Client: Which surface does my minibinder cover on this four-helix bundle copper-binding protein from Bacteroidota?

The target is: MVNEKYKSCIDACNACIVSCKSCQKMCTQMDAKKMARCIQLCKECVSICRASSQLMTLDSESATAICKECAIICTKCAEECNKHDMADCKKCATACLKTAMLCNEM

My 94-residue starting design is: NKKKEIRKLYNNIDFAEKYIKKFAKNNKEGLEVAVEMLKKWAKKGLFKPELLKIAKIVEKFIKEPPSKEAEKEFLKEFKKAVKEAKKEIKKELN

Modelled complex:
């Protein structure tokens, strides 16, 4: 049973993973070299969100600490993705913002 | 610890301020997320009038037609409301 205090943050992390994967694919299809920073940050965001979601699901004593790192990475990802007018980038920026805000609450 | 919660709220408002400013020009969907978070924080009871005032200013801007004039007025009102909220919060931290 998932600790209720983590439920919103887990959901946000899982949604953020989906959005970042979509954004990464779009950026690669457009111009992987030009969009390299966006692609890199999306990969990092997927990795930290997955680890954060897993540790929160386990009710780990490390969940709060990993959420602080998740907020930092999602913040950078949201800033980078918001520079680009593509719909997938705007949706990813929004998802990363929500995740970062929820992780900062932890 | 009440001061820990108040410090956490100050940091959350500071974080939201930075992202609302960055998203105002071109990502109103992101502003809707920020409004949801401000209202969630207000429901916790600490600094509720200040947080709801900020949320209302952002909601008004989201509903306006896009223009440089609307953005400029929004940022002016938003910065003032955030400054006032942070001032009230700092009083409780001392």

Consultant: It covers a helical face toward the target's C-terminus, where hydrophobic L97, M101 and L102 lie among polar E79, N82, T94, K98 and E105. The binder meets this face with its first two helices and the loop between them. The structures and outcomes I describe are computed predictions, plausible but unconfirmed by measurement.

Client: Could you assess whether F23A+N27H makes a better or a worse binder?

Consultant: A worse binder, by prediction, so the starting sequence remains the working design. Binder F23, in helix 1, rests against target N82, A93 and L97, and alanine gives that up. In the loop, H27 keeps hydrogen bonds to target N82 and T94 but loses the one to the K90 backbone. Either swap could be responsible.

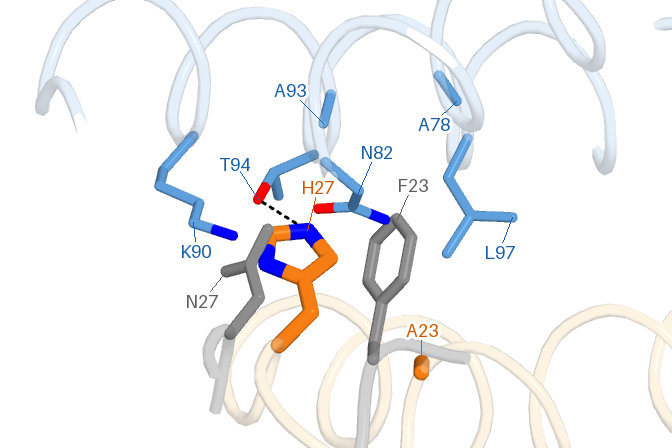
F23A+N27H, with old side chains in gray, new ones in orange and target residues, including N82, K90, T94 and L97, in blue. Throughout, dashed lines are the polar contacts of just the one model drawn; the text goes by what most predictions agree on, which may be fewer bonds.

Client: Estimate whether K40R improves, impairs or maintains binding.

Consultant: It likely improves binding, and joins the working design. Arginine keeps this helix 2 position's salt bridge to target E105, adds a hydrogen bond to target S8 and lies against L102 and E105. Its longer reach and broad guanidinium group probably let it engage several partners at once.

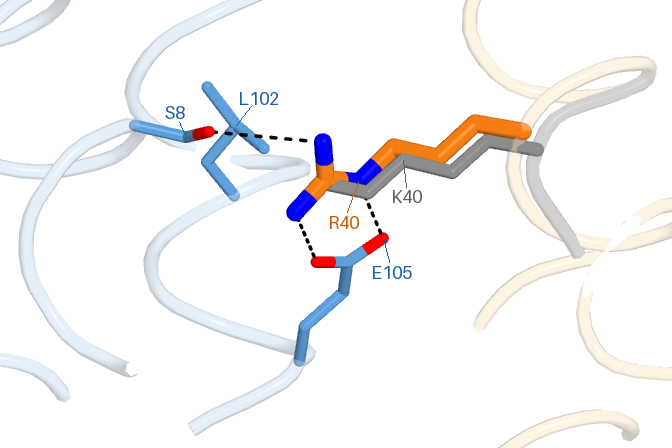
K40R beside target S8, L102 and E105.

Client: Is binding enhanced by the K2R+G30A variant?

Consultant: Yes, predicted binding is enhanced, and both swaps stay. The contacts explain little: binder position 2 has no lasting contact either way, and position 30 only grazes target T94 and L97 before and after. Alanine may steady helix 2 better than glycine, but neither swap can be credited separately.

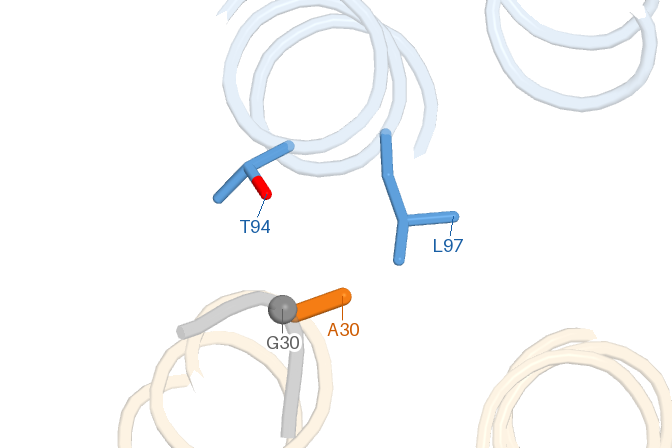
G30A near target T94 and L97.

Client: Is K8W+M37I something I'd regret ordering, binding-wise?

Consultant: Probably; modelled binding gets far worse. Binder K8, in helix 1, hydrogen-bonds to the backbone of target E105 and M106, whereas tryptophan bonds to the N104 backbone. In helix 2, I37 retains methionine's contacts with target M101 and L102 but misses E105. The damage could come from either change, and neither is kept.

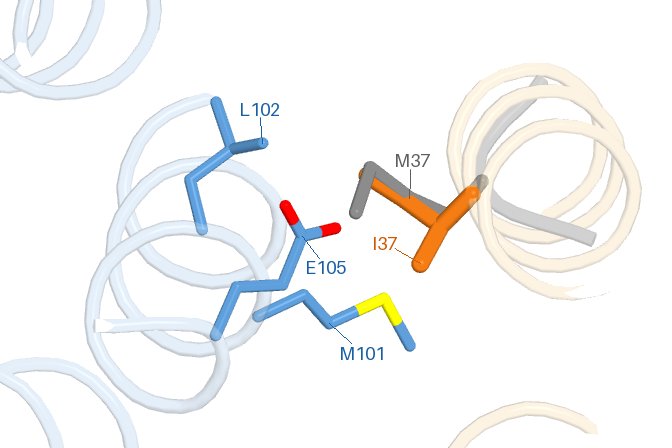
M37I with target M101, L102 and E105.

Client: Does A34I make this a better or a worse binder?

Consultant: A better one in the predictions, so it is carried forward. Binder A34, in helix 2, has no stable hold on the target, while isoleucine reaches target L97. Filling that hydrophobic space apparently outweighs the loss of the polar links from binder Y19 and K22 to target E79.

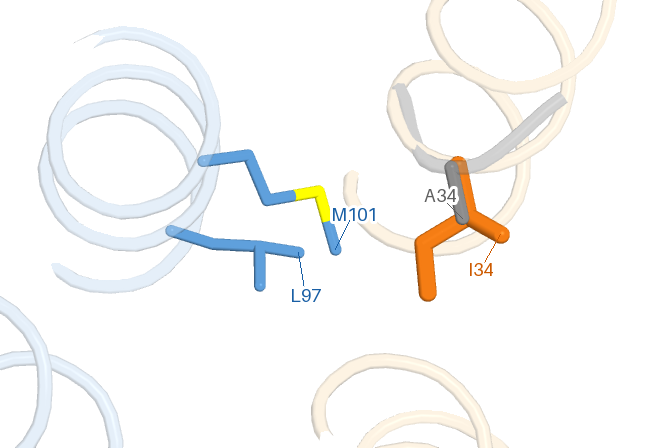
A34I beside target L97 and M101.

Client: What is your estimate for N27V+E36Y?

Consultant: It likely impairs binding severely, and is dropped. Binder N27 hydrogen-bonds to target N82, T94 and the K90 backbone, while binder E36, in helix 2, forms a salt bridge with target K98. The variant cannot be placed reliably on the target, so its contacts are unknown. Valine lacks the amide and tyrosine the charge, and either loss might matter.

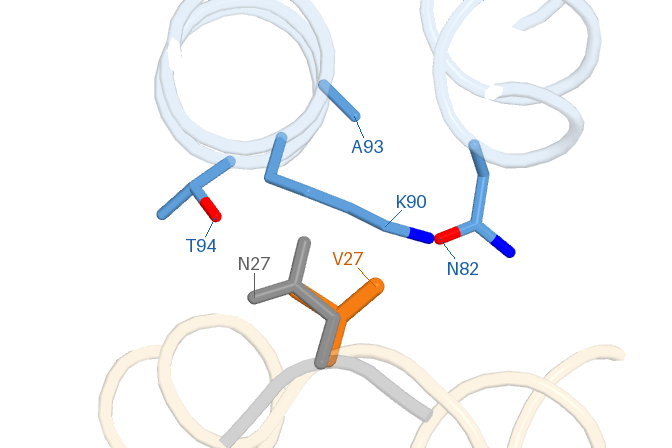
N27V with target N82, K90, A93 and T94.

Client: Does W41Y enhance binding?

Consultant: No, predicted binding is essentially unaltered, and W41 stays. This helix 2 tryptophan touches target M101 and hydrogen-bonds to E105; tyrosine simply leans on E105. A new hydrogen bond from binder N12 to target E105 may help compensate.

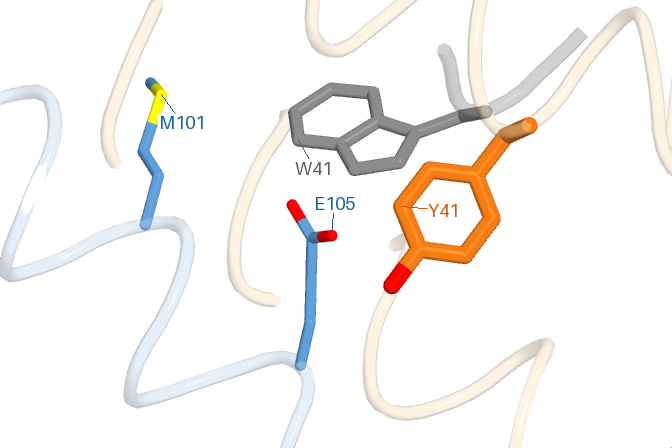
W41Y next to target M101 and E105.

Client: Would I regret ordering F23N+V33E?

Consultant: Not really; expected binding is about the same, so the working design stands. Binder N23 gives up phenylalanine's contact with target E79 but hydrogen-bonds to N82. In helix 2, E33 keeps valine's contact with target K98 and loses T94. Together, these polar replacements seem tolerated.

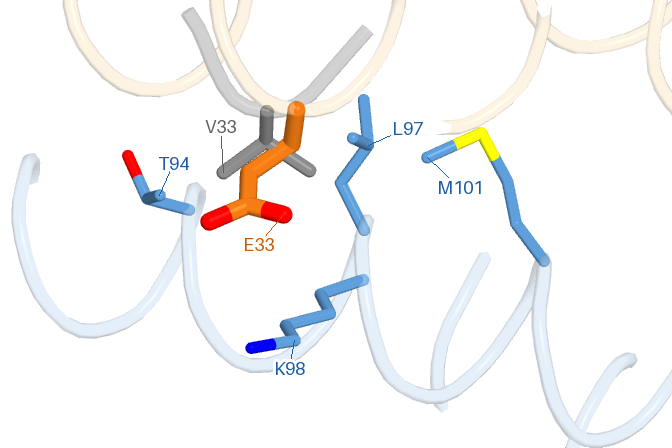
V33E among target T94, L97, K98 and M101.

Client: Would you judge the N12G variant a better or a worse binder?

Consultant: Worse, as modelled, so N12 stays. From helix 1, this asparagine hydrogen-bonds to target N104 and the M101 backbone, nestling against both residues. Glycine makes no lasting contact, and its flexibility may also loosen the helix.

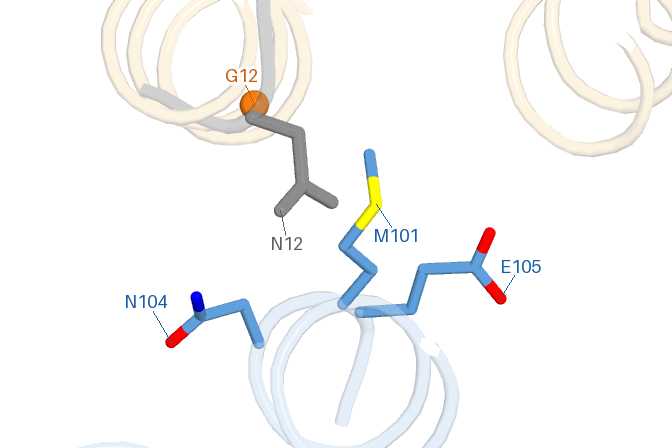
N12G near target M101, N104 and E105.

Client: Should A16E improve, impair or maintain binding?

Consultant: It likely maintains it, and is not adopted. Binder A16, in helix 1, only brushes target M101. Glutamate makes fuller contact there, but binder N12 loses its own hold on M101, so the changes may cancel.

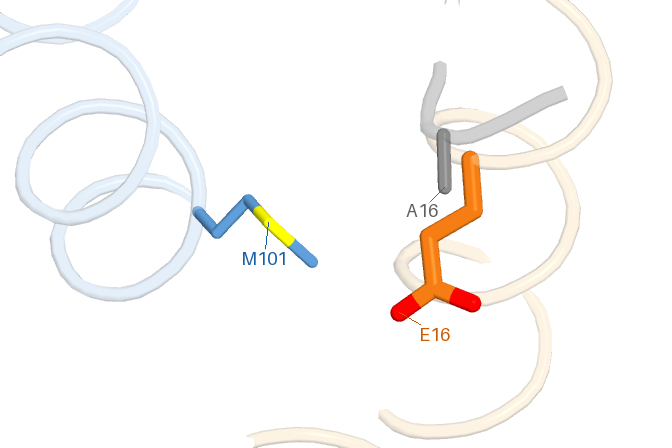
A16E beside target M101.

Client: Is binding enhanced by A16P+F23Y?

Consultant: No, it is predicted to diminish, and both swaps are set aside. Binder P16 has no consistent target contact, and Y23 sits against target N82 and L97 without the backbone hydrogen bond that F23 makes to N82. Proline could distort helix 1, which would fit binder F15 losing target T75 and L97, but the pairing leaves the cause open.

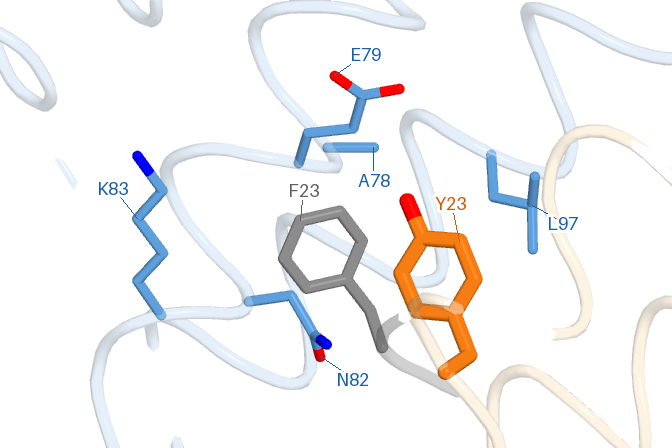
F23Y with nearby target residues, including E79, N82 and L97.

Client: Is F23Q an order I'd regret?

Consultant: Not really; computed binding hardly changes, and F23 stays. Glutamine loses the contact with target E79 but still touches and hydrogen-bonds to N82. Like the earlier asparagine variant, this suggests that an amide can stand in for the aromatic ring here.

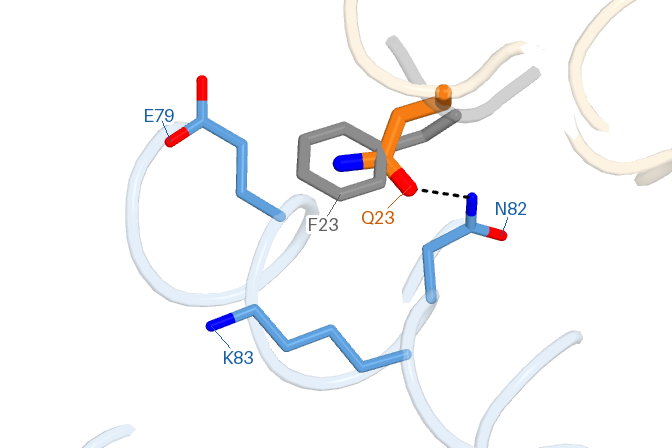
F23Q near target E79, N82 and K83.

Client: Could you assess whether N12W gives a better or a worse binder?

Consultant: A worse one, by prediction, so it is left out. Tryptophan still touches target M101 but forfeits the hydrogen bonds to that residue's backbone and to N104. Binder K8 also loses its bond to the backbone of target M106. Given the glycine result too, a modest polar side chain seems to suit position 12.

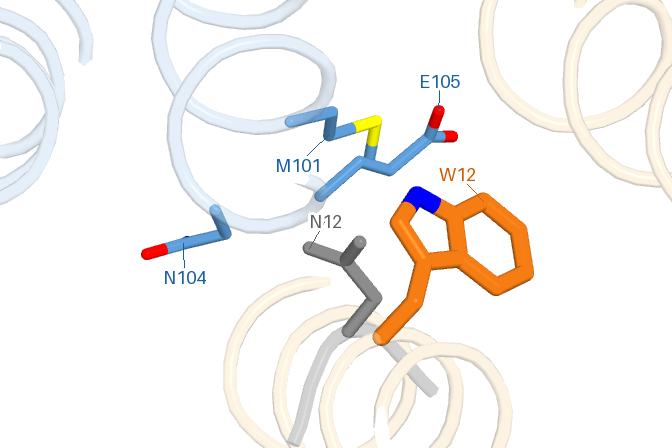
N12W alongside target M101, N104 and E105.

Client: Estimate the effect of I34R on binding.

Consultant: It likely impairs binding greatly, so I34 remains. Isoleucine presses against target L97, whereas arginine loses that contact and merely skims M101. A long, charged side chain is probably a poor match for this hydrophobic patch.

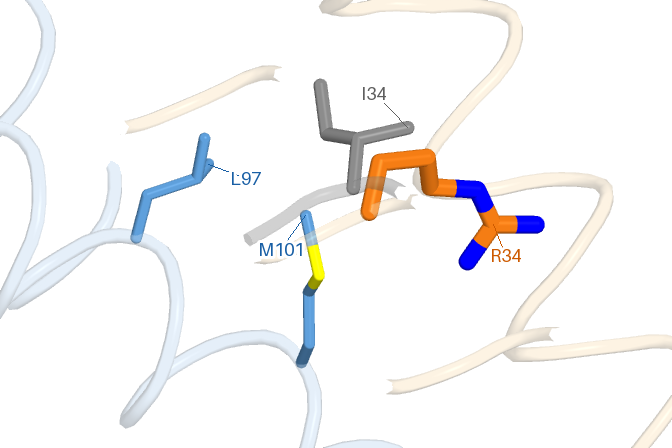
I34R with target L97 and M101.

Client: Does the Y19Q variant enhance binding?

Consultant: Yes, modelled binding is enhanced, and Q19 enters the working design. In helix 1, tyrosine contacts target A78 and L97; glutamine keeps L97 and hydrogen-bonds to E79. Binder K22 regains its salt bridge to E79, and binder F23 reaches A78. The slimmer side chain may suit this boundary between polar and hydrophobic surface, although binder N12 loses its bonds to target M101 and N104.

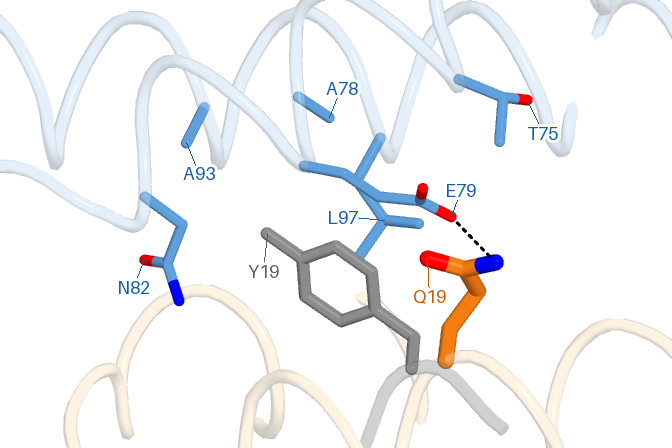
Y19Q amid target residues including A78, E79 and L97.

Client: Binding-wise, would I regret F23V+I34Y?

Consultant: Probably; predicted binding is far worse, so neither is kept. Binder F23 spans target A78, N82 and L97, while valine holds only N82. Binder I34 now touches both target L97 and M101, while tyrosine scarcely meets M101. Both positions lose L97, which may explain the drop, though their shares cannot be separated.

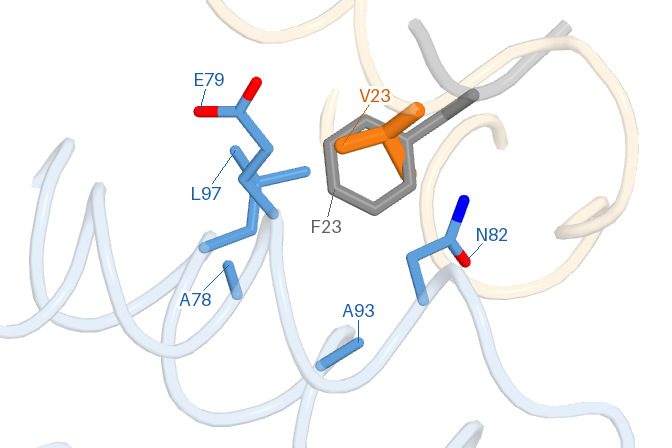
F23V with target residues including A78, N82 and L97.

Client: Does V33T+M37I make a better or a worse binder?

Consultant: A worse binder is expected, and the working design is unchanged. Binder T33 touches target K98 as valine does, but I37 keeps only target M101, losing methionine's reach to L102 and E105. Binder K8 also loses its bonds to the target backbone. M37I appears in two variants with poorer predictions, which makes it a suspect, but it never appears alone.

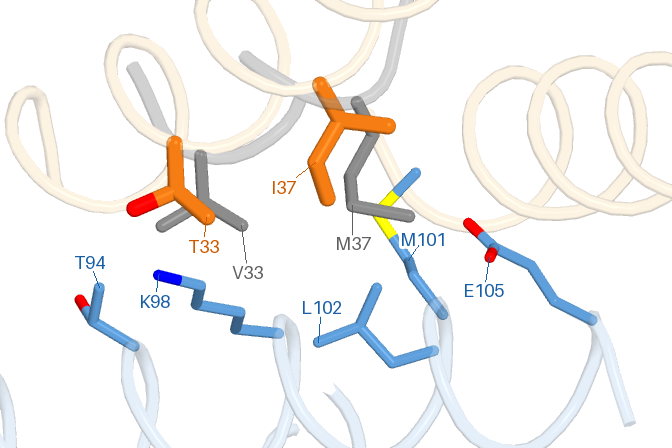
V33T+M37I beside target T94, K98, M101, L102 and E105.

Client: Which design comes out best overall?

Consultant: The one carrying K2R+Y19Q+G30A+A34I+K40R. It is predicted to bind far better than the start, with a confidently modelled interface.

Its sequence is: NRKKEIRKLYNNIDFAEKQIKKFAKNNKEALEVIVEMLKRWAKKGLFKPELLKIAKIVEKFIKEPPSKEAEKEFLKEFKKAVKEAKKEIKKELN

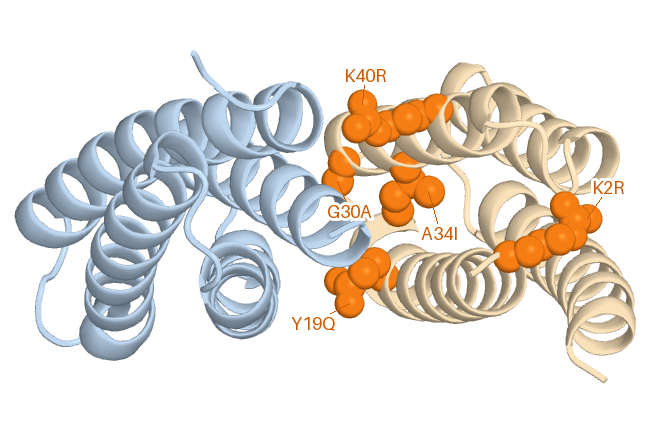
The whole final complex, with the target in pale blue, the binder in pale orange and side chains that differ from the start as orange spheres.

Client: What does this target want from a binder?

Consultant: The predictions favor a hydrophobic center over target L97, M101 and L102, supplied by binder F15, I34, M37 and W41. Position 34 gives the clearest lesson: isoleucine does better than small alanine and far better than charged arginine.

Around that center, they favor matched polar groups. Binder R40 engages target E105 and S8, and binder Q19 and K22 engage target E79. The model also shows binder K8 holding the target's terminal backbone, binder N27 bonding to target N82, K90 and T94, and binder E36 pairing with target K98, although no single swap isolates those three. There is some latitude for glutamate at binder position 16, an amide at 23 and tyrosine at 41.

The predictions argue against glycine or tryptophan at binder position 12 and arginine at 34. With less certainty about individual swaps, they also discourage combinations that put proline in helix 1, shrink F23 to alanine or valine, put tyrosine at 34, or replace K8, N27, E36 or M37.